Biochemist: The target is a zinc protease, with this sequence: MIKPSQHYLNRLNARFISSLIIYLKIDQFQYRQLTTGEIEMAHSVFGHLINYKEVKIFNIPYLPWQPENIFIAPNGNLFVHPKYFRSDYSSCSTNLQGIFIHEMAHILQFQQQTNVILKGAILQLGYYLSFKKYNPYHYHFIQGKAFSDYNIEQQGDVARDIFLNKIPNIILGK

The starting minibinder is: NERVEVLKEVKPVEEKQLRFVQEFLEKLEAEEAADGGGEPARKRFVRRSLMAFARFAIFMHNFYIDLIDALIERLQ

Modelled complex:
């Protein structure tokens, strides 16, 4: 079902992708499953809501332009620039542990059939259309507000704050 | 090759997400076609914005599927 103009675009895309693989050495990627320590950290927040055996961590960006310090979990797996790829985030700084837990919230969202890419783009639209007056990436904890009532990025920060013992575990109903 | 096998595991996941966004876009396109002009302008703007983001998400999923295919071909 490809129109002639899409055929030309597909050929250009293939050449671009081949160049990206060669230039960025993407064919040398590595991956691993979650460590026991990583599962223990995430389990303290998410319990059995995540199927941890399905999760892999890749040492390549998901997007070629992904900033090196940004983790992305768009498809049930975590994608990390090689500079920030670690063998076990449970032995890393609290900051990296918090980032890891934030991204595990996106893993939960994926396993609950949420398209994280689409929803993230919609949040950006709302932020810029409000002339940055409403910042949907910040949240404040509201007693009695359910985890599901926070937006998808706020849920990541809620999960991180649960892990850091800053708020009660409203994901597991504590 | 382990890398090829893990790529073959990821590809169906990306294809499932692509189908989800395609179905989402199809619903929005049907709503757009059924609009006789009686909807509030705000609702129409939101729908058209969602359609644009769905098209972007479709482009991104197709790009990544093409990347996976190219990686599998190179690594075999």

Structural biologist: All the structures and binding outcomes here are computed predictions, not experimental measurements.

Biochemist: What's the likely effect of the binder edits F53→L and Y64→R?

Structural biologist: Likely a large gain in binding over the start. Both sit in the binder's second helix. L53 keeps the phenylalanine's contacts with target A121 and L125 and adds I122. Y64 lies against target Y62 and F79, whereas R64 lies along Y62 and L63 and hydrogen-bonds to the Y62 backbone. A better hydrophobic fit and the new bond could each help, but I can't separate them. Both edits carry forward.

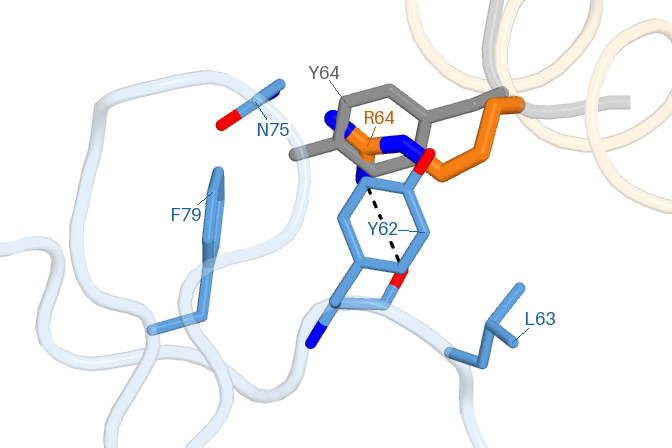
Binder Y64→R near target Y62, L63 and F79, with the old side chain gray, the new one orange and the target's residues blue. Each close-up shows one of several predicted models, with close polar atoms joined by dashes; the discussion ignores those that don't recur across predictions.

Biochemist: What impact do F20→V and L53→Y have, compared with the best design so far?

Structural biologist: Predicted binding strength is essentially unaffected. In the first helix, the small V20 all but loses contact with target N115. Y53 gives up target I122 and L125 but keeps A121 and hydrogen-bonds to the I117 backbone, while binder L50 also loses I122. The new bond may offset the lost packing. Neither edit is kept.

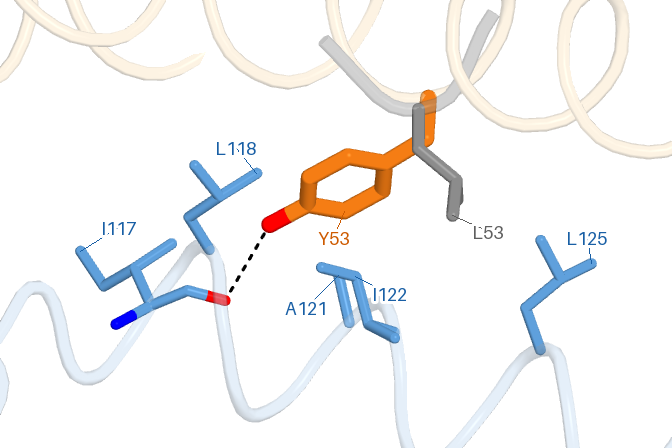
Binder L53→Y with target I117, A121, I122 and L125.

Biochemist: By your best estimate, does V13→T strengthen, weaken or preserve binding?

Structural biologist: Preserves it, by this estimate. V13, in the first helix, rests against target N75 and F110. Threonine retains only F110, and binder M60 picks up target I117. Threonine has much the same branched shape as valine, which may be why it is tolerated. The design keeps V13.

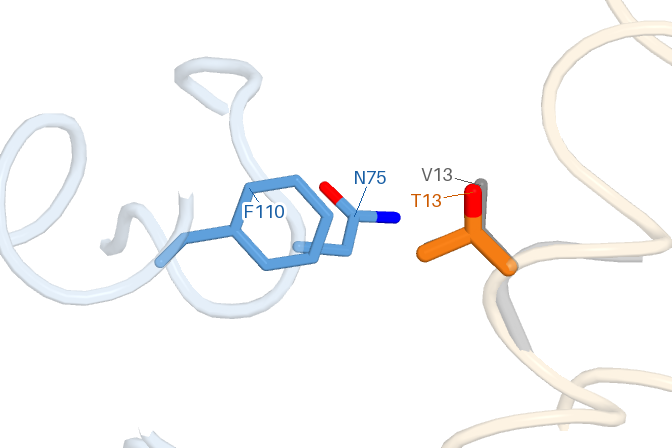
Binder V13→T beside target N75 and F110.

Biochemist: Tell me whether the variant with V6→D and E14→F gains or loses affinity.

Structural biologist: It is predicted to lose a great deal. In the first helix, V6 nestles among target F29, Y31, K56 and F58, and E14 hydrogen-bonds to target Y62. The variant can't be placed reliably on the target, so its contacts are unknown. Burying a charge among aromatic rings is probably costly, and a phenylalanine side chain can't make the glutamate's bond. Either could be responsible, and both are dropped.

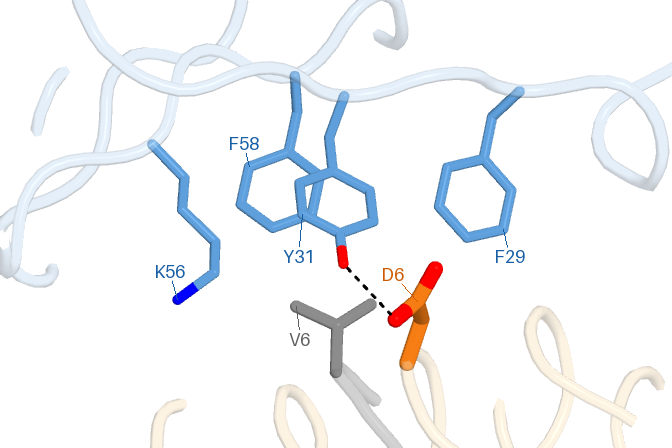
Binder V6→D with target F29, Y31, K56 and F58.

Biochemist: Is there any reason for concern with A70→T and R74→V?

Structural biologist: No, they seem to leave predicted binding alone. Near the end of the second helix, A70 only grazes target I17 and I21, while T70 settles against both and S18. V74 loses the arginine's salt bridge to target D27. The effects may cancel, or both may be small. Neither edit carries forward.

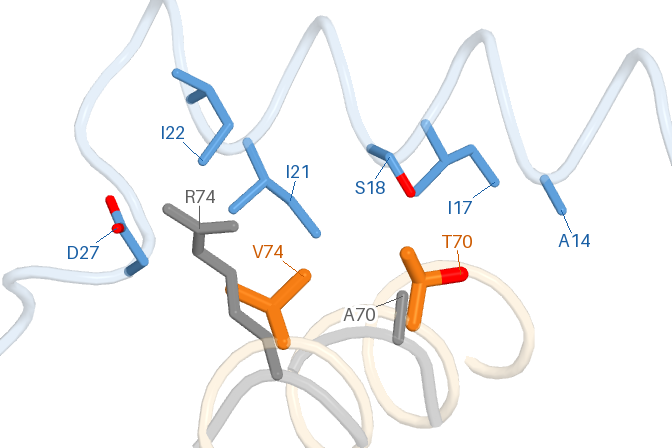
Binder A70→T and R74→V near target I17, S18, I21 and D27.

Biochemist: What does E2→P do to binding?

Structural biologist: Nothing notable; modelled binding holds steady. Binder E2 leans on target Y31 and hydrogen-bonds to it. Proline loses that packing, but its backbone makes a hydrogen bond to Y31. This is the very start of the first helix, where proline is usually easy to accommodate. E2 stays.

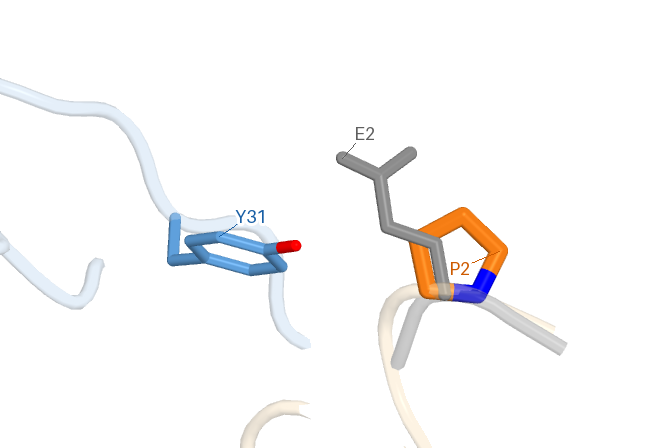
Binder E2→P next to target Y31.

Biochemist: What's the likely effect of E2→W with R74→K?

Structural biologist: Likely a loss in binding. W2 spreads over target F29, Q30 and Y31 but lacks the hydrogen bond to Y31. K74 keeps the salt bridge to target D27 and adds I21. Meanwhile, binder R3 loses its bond to the D27 backbone and touches target Q28, and binder V13 loses target N75. The bulky tryptophan may disturb the first helix's seating, though this step doesn't isolate it. Both edits are set aside.

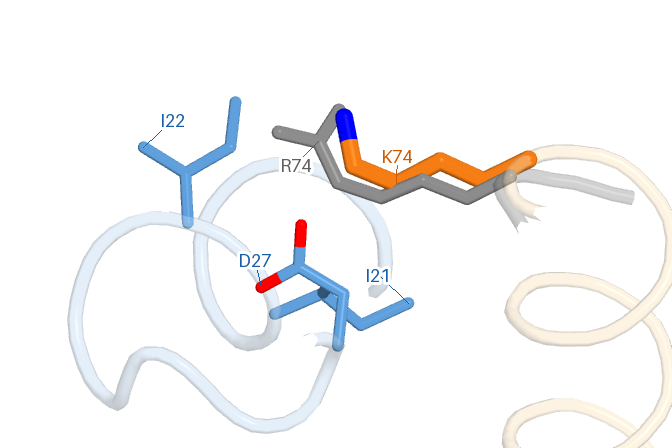
Binder R74→K with target I21, I22 and D27.

Biochemist: Identify the impact of A70→P on binding strength.

Structural biologist: Computed binding strength decreases. Proline makes fuller contact with target I17 than alanine does. Elsewhere, binder R64 loses target L63, but binder E14 and H61 gain hydrogen bonds, so the contacts don't readily explain the result. Proline lacks the amide hydrogen needed within a helix, and I suspect it strains this one. A70 remains.

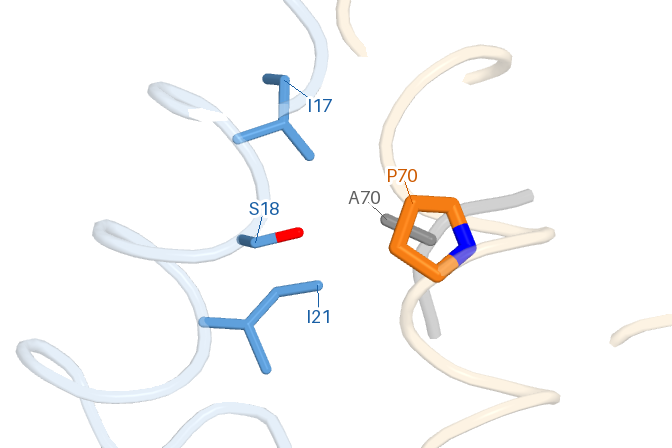
Binder A70→P beside target I17, S18 and I21.

Biochemist: Would you estimate that V10→L strengthens, weakens or preserves binding?

Structural biologist: Strengthens, by this estimate. V10, in the first helix, scarcely reaches target F58 and N77. Leucine extends one carbon further and rests on the F58 ring, plausibly filling a gap with hydrophobic surface. L10 joins L53 and R64 in the best design so far.

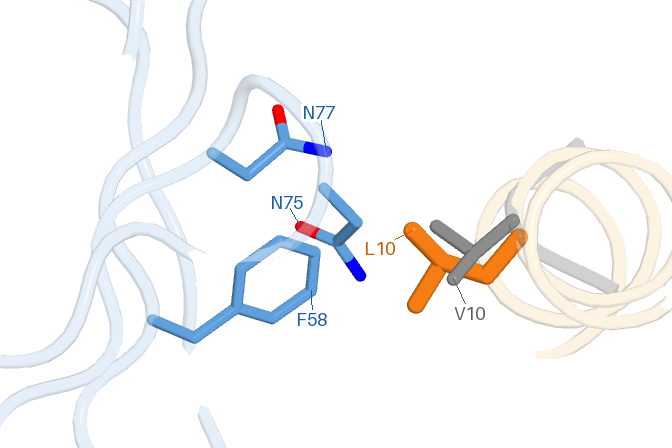
Binder V10→L with target F58, N75 and N77.

Biochemist: Does that design gain or lose affinity with V13→A?

Structural biologist: It loses predicted affinity. Alanine falls almost out of reach of target N75 and F110. Binder Q17 gains contacts with target F110 and N115, while binder L53 loses target I122. Since threonine keeps F110 and is tolerated, position 13 seems to need enough bulk to meet that ring. V13 is retained.

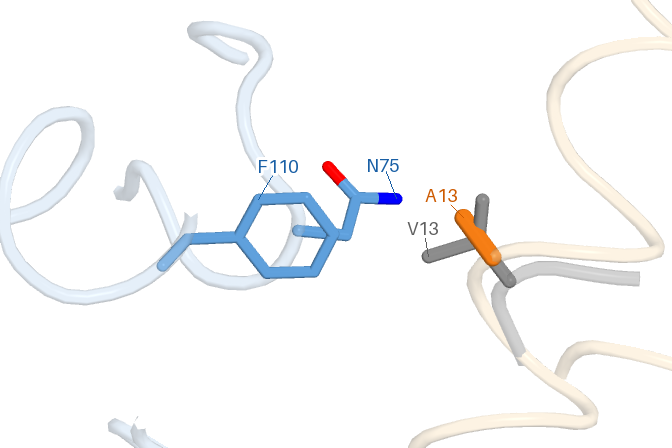
Binder V13→A near target N75 and F110.

Biochemist: Should M60→R give me any concern?

Structural biologist: No, binding is expected to stay about the same. In the second helix, arginine lies against target L63 and W65 just as methionine does, although binder L53 loses target I122. Its long aliphatic stem can probably stand in for methionine. The edit isn't kept.

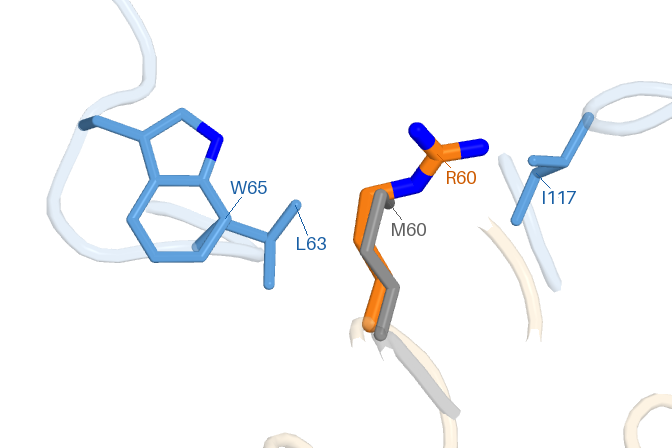
Binder M60→R with target L63, W65 and I117.

Biochemist: What does E14→R do to binding?

Structural biologist: It weakens predicted binding sharply. Yet arginine, like glutamate, touches target Y62 and hydrogen-bonds to it, so the local contacts don't explain the drop. Elsewhere, binder K16 loses a hydrogen bond to target Q113, and binder L53 loses target I122. The reversed charge or added length may suit this site poorly. E14 stays.

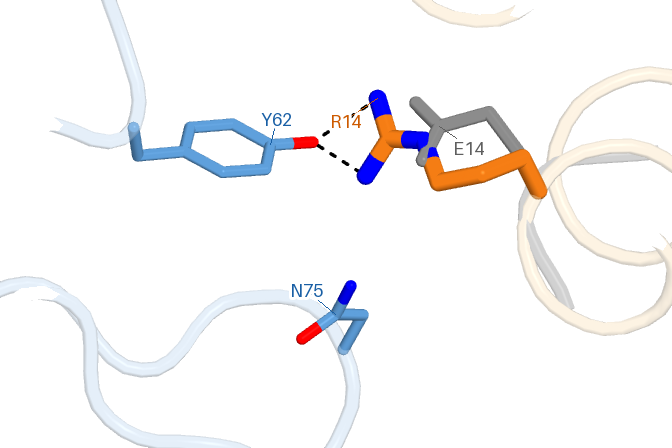
Binder E14→R beside target Y62 and N75.

Biochemist: What's the likely effect of F20→Y?

Structural biologist: Likely no real change in binding. Either ring sits against target N115 and L118, and the added hydroxyl finds no hydrogen-bond partner on the target. The best design so far is unchanged.

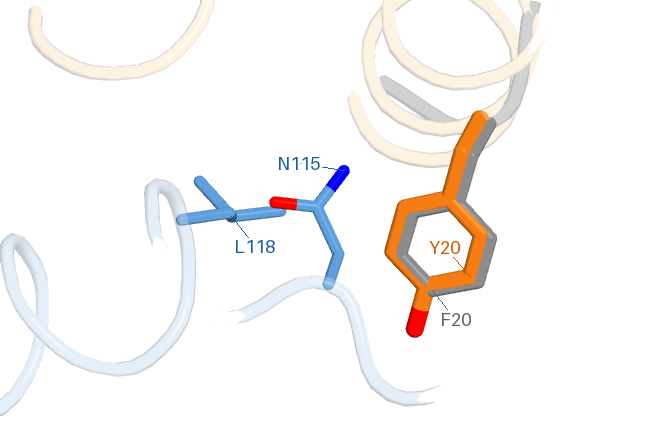
Binder F20→Y with target N115 and L118.

Biochemist: And what is the impact of F20→E on binding strength?

Structural biologist: Predicted binding strength increases. Glutamate trades the ring's packing against target N115 and L118 for a hydrogen bond to N115. Binder F24 also gains target I122, while binder K16 loses its bond to target Q113. A carboxylate is a good partner for an asparagine amide, which may be what valine and tyrosine fail to supply here. E20 carries forward.

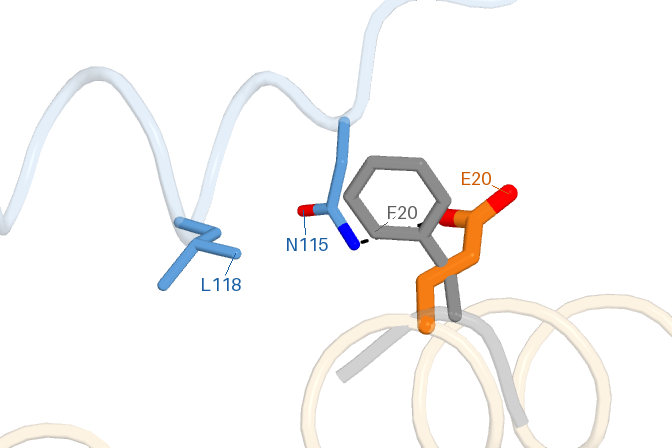
Binder F20→E with target N115 and L118.

Biochemist: What's your best estimate for E14→L with Q17→E: is binding strengthened, weakened or preserved?

Structural biologist: Greatly weakened, by this estimate. L14 loses the hydrogen bond to target Y62 and hardly meets it. One turn along the first helix, Q17 hydrogen-bonds to the backbone of target P74, but E17 doesn't, presumably because a carboxylate has no hydrogen to donate. Binder M60, F63 and R64 also lose contacts with the target loop at L63 and P64. I can't divide the loss between the edits, and neither is kept.

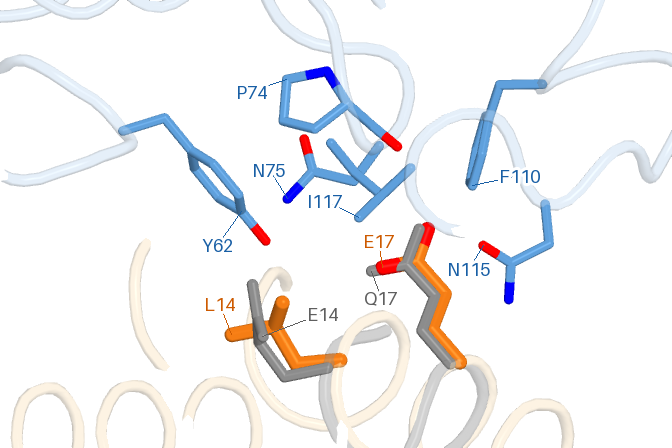
Binder E14→L and Q17→E near target Y62, P74, N75, F110 and N115.

Biochemist: Tell me whether the variant with E14→D and R64→P gains or loses affinity.

Structural biologist: It loses heavily in predicted affinity. Binder E14 and R64 both hydrogen-bond to target Y62, and R64 also lies along target L63. No trustworthy bound arrangement emerges for the variant, so I can only infer the cause. Aspartate keeps the charge but may be too short, while proline removes the arginine side chain and may kink the second helix. Both edits are discarded.

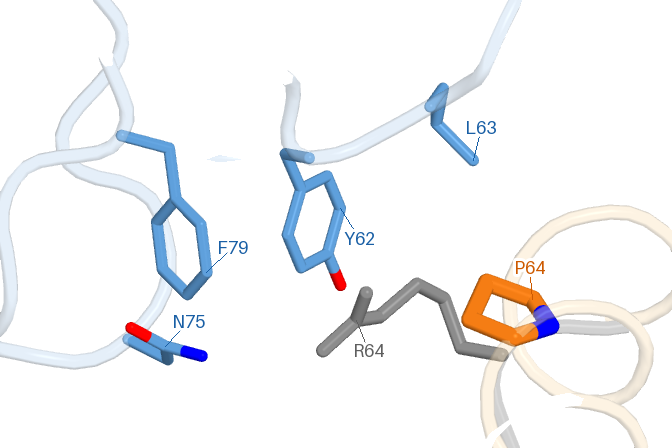
Binder R64→P, with the variant laid onto the earlier design's pose, near target Y62, L63, N75 and F79.

Biochemist: Which design comes out best overall?

Structural biologist: The one carrying V10→L, F20→E, F53→L and Y64→R. It is predicted to bind far better than the start, and its interface is modelled with confidence.

Its sequence is: NERVEVLKELKPVEEKQLREVQEFLEKLEAEEAADGGGEPARKRFVRRSLMALARFAIFMHNFRIDLIDALIERLQ

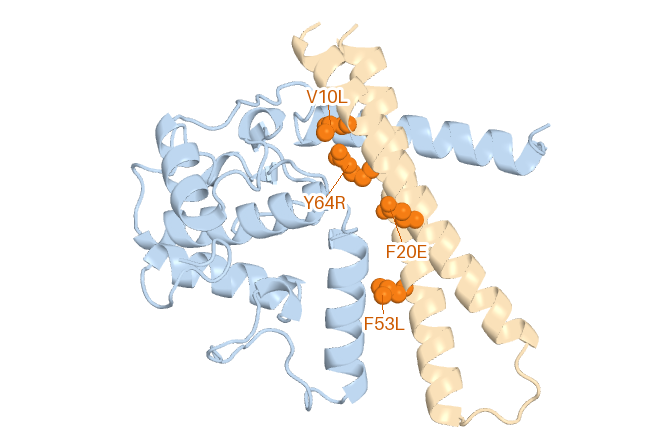
The whole final complex, with the target pale blue, the binder pale orange and the side chains that differ from the start as orange spheres.

Biochemist: So what does this target want from a binder?

Structural biologist: The predictions favor two helices that combine hydrophobic packing with well-placed hydrogen bonds. On the first, that means nonpolar V6 among target F29, Y31 and F58, a leucine at 10 to reach F58, and something valine-sized at 13 against target F110. Polar side chains follow: binder E14 bonds to target Y62, Q17 to the target's P74 backbone, and E20 to target N115. Every variant that replaces E14 fares far worse, though only the arginine edit tests it alone.

On the second helix, they favor L53 against target A121, I122 and L125 together with R64 at the target's Y62 backbone, a benefit seen only as a pair. Binder F63, L67 and L71 cover target I17, L20, I21 and I26, but no step tests them. There is some latitude for proline at 2, threonine at 13 and arginine at 60.

They argue against shrinking binder position 13 to alanine, putting arginine at 14 and placing proline at 70. On the less certain evidence of paired edits, they also disfavor tryptophan at 2, aspartate at 6, glutamate at 17 and proline at 64.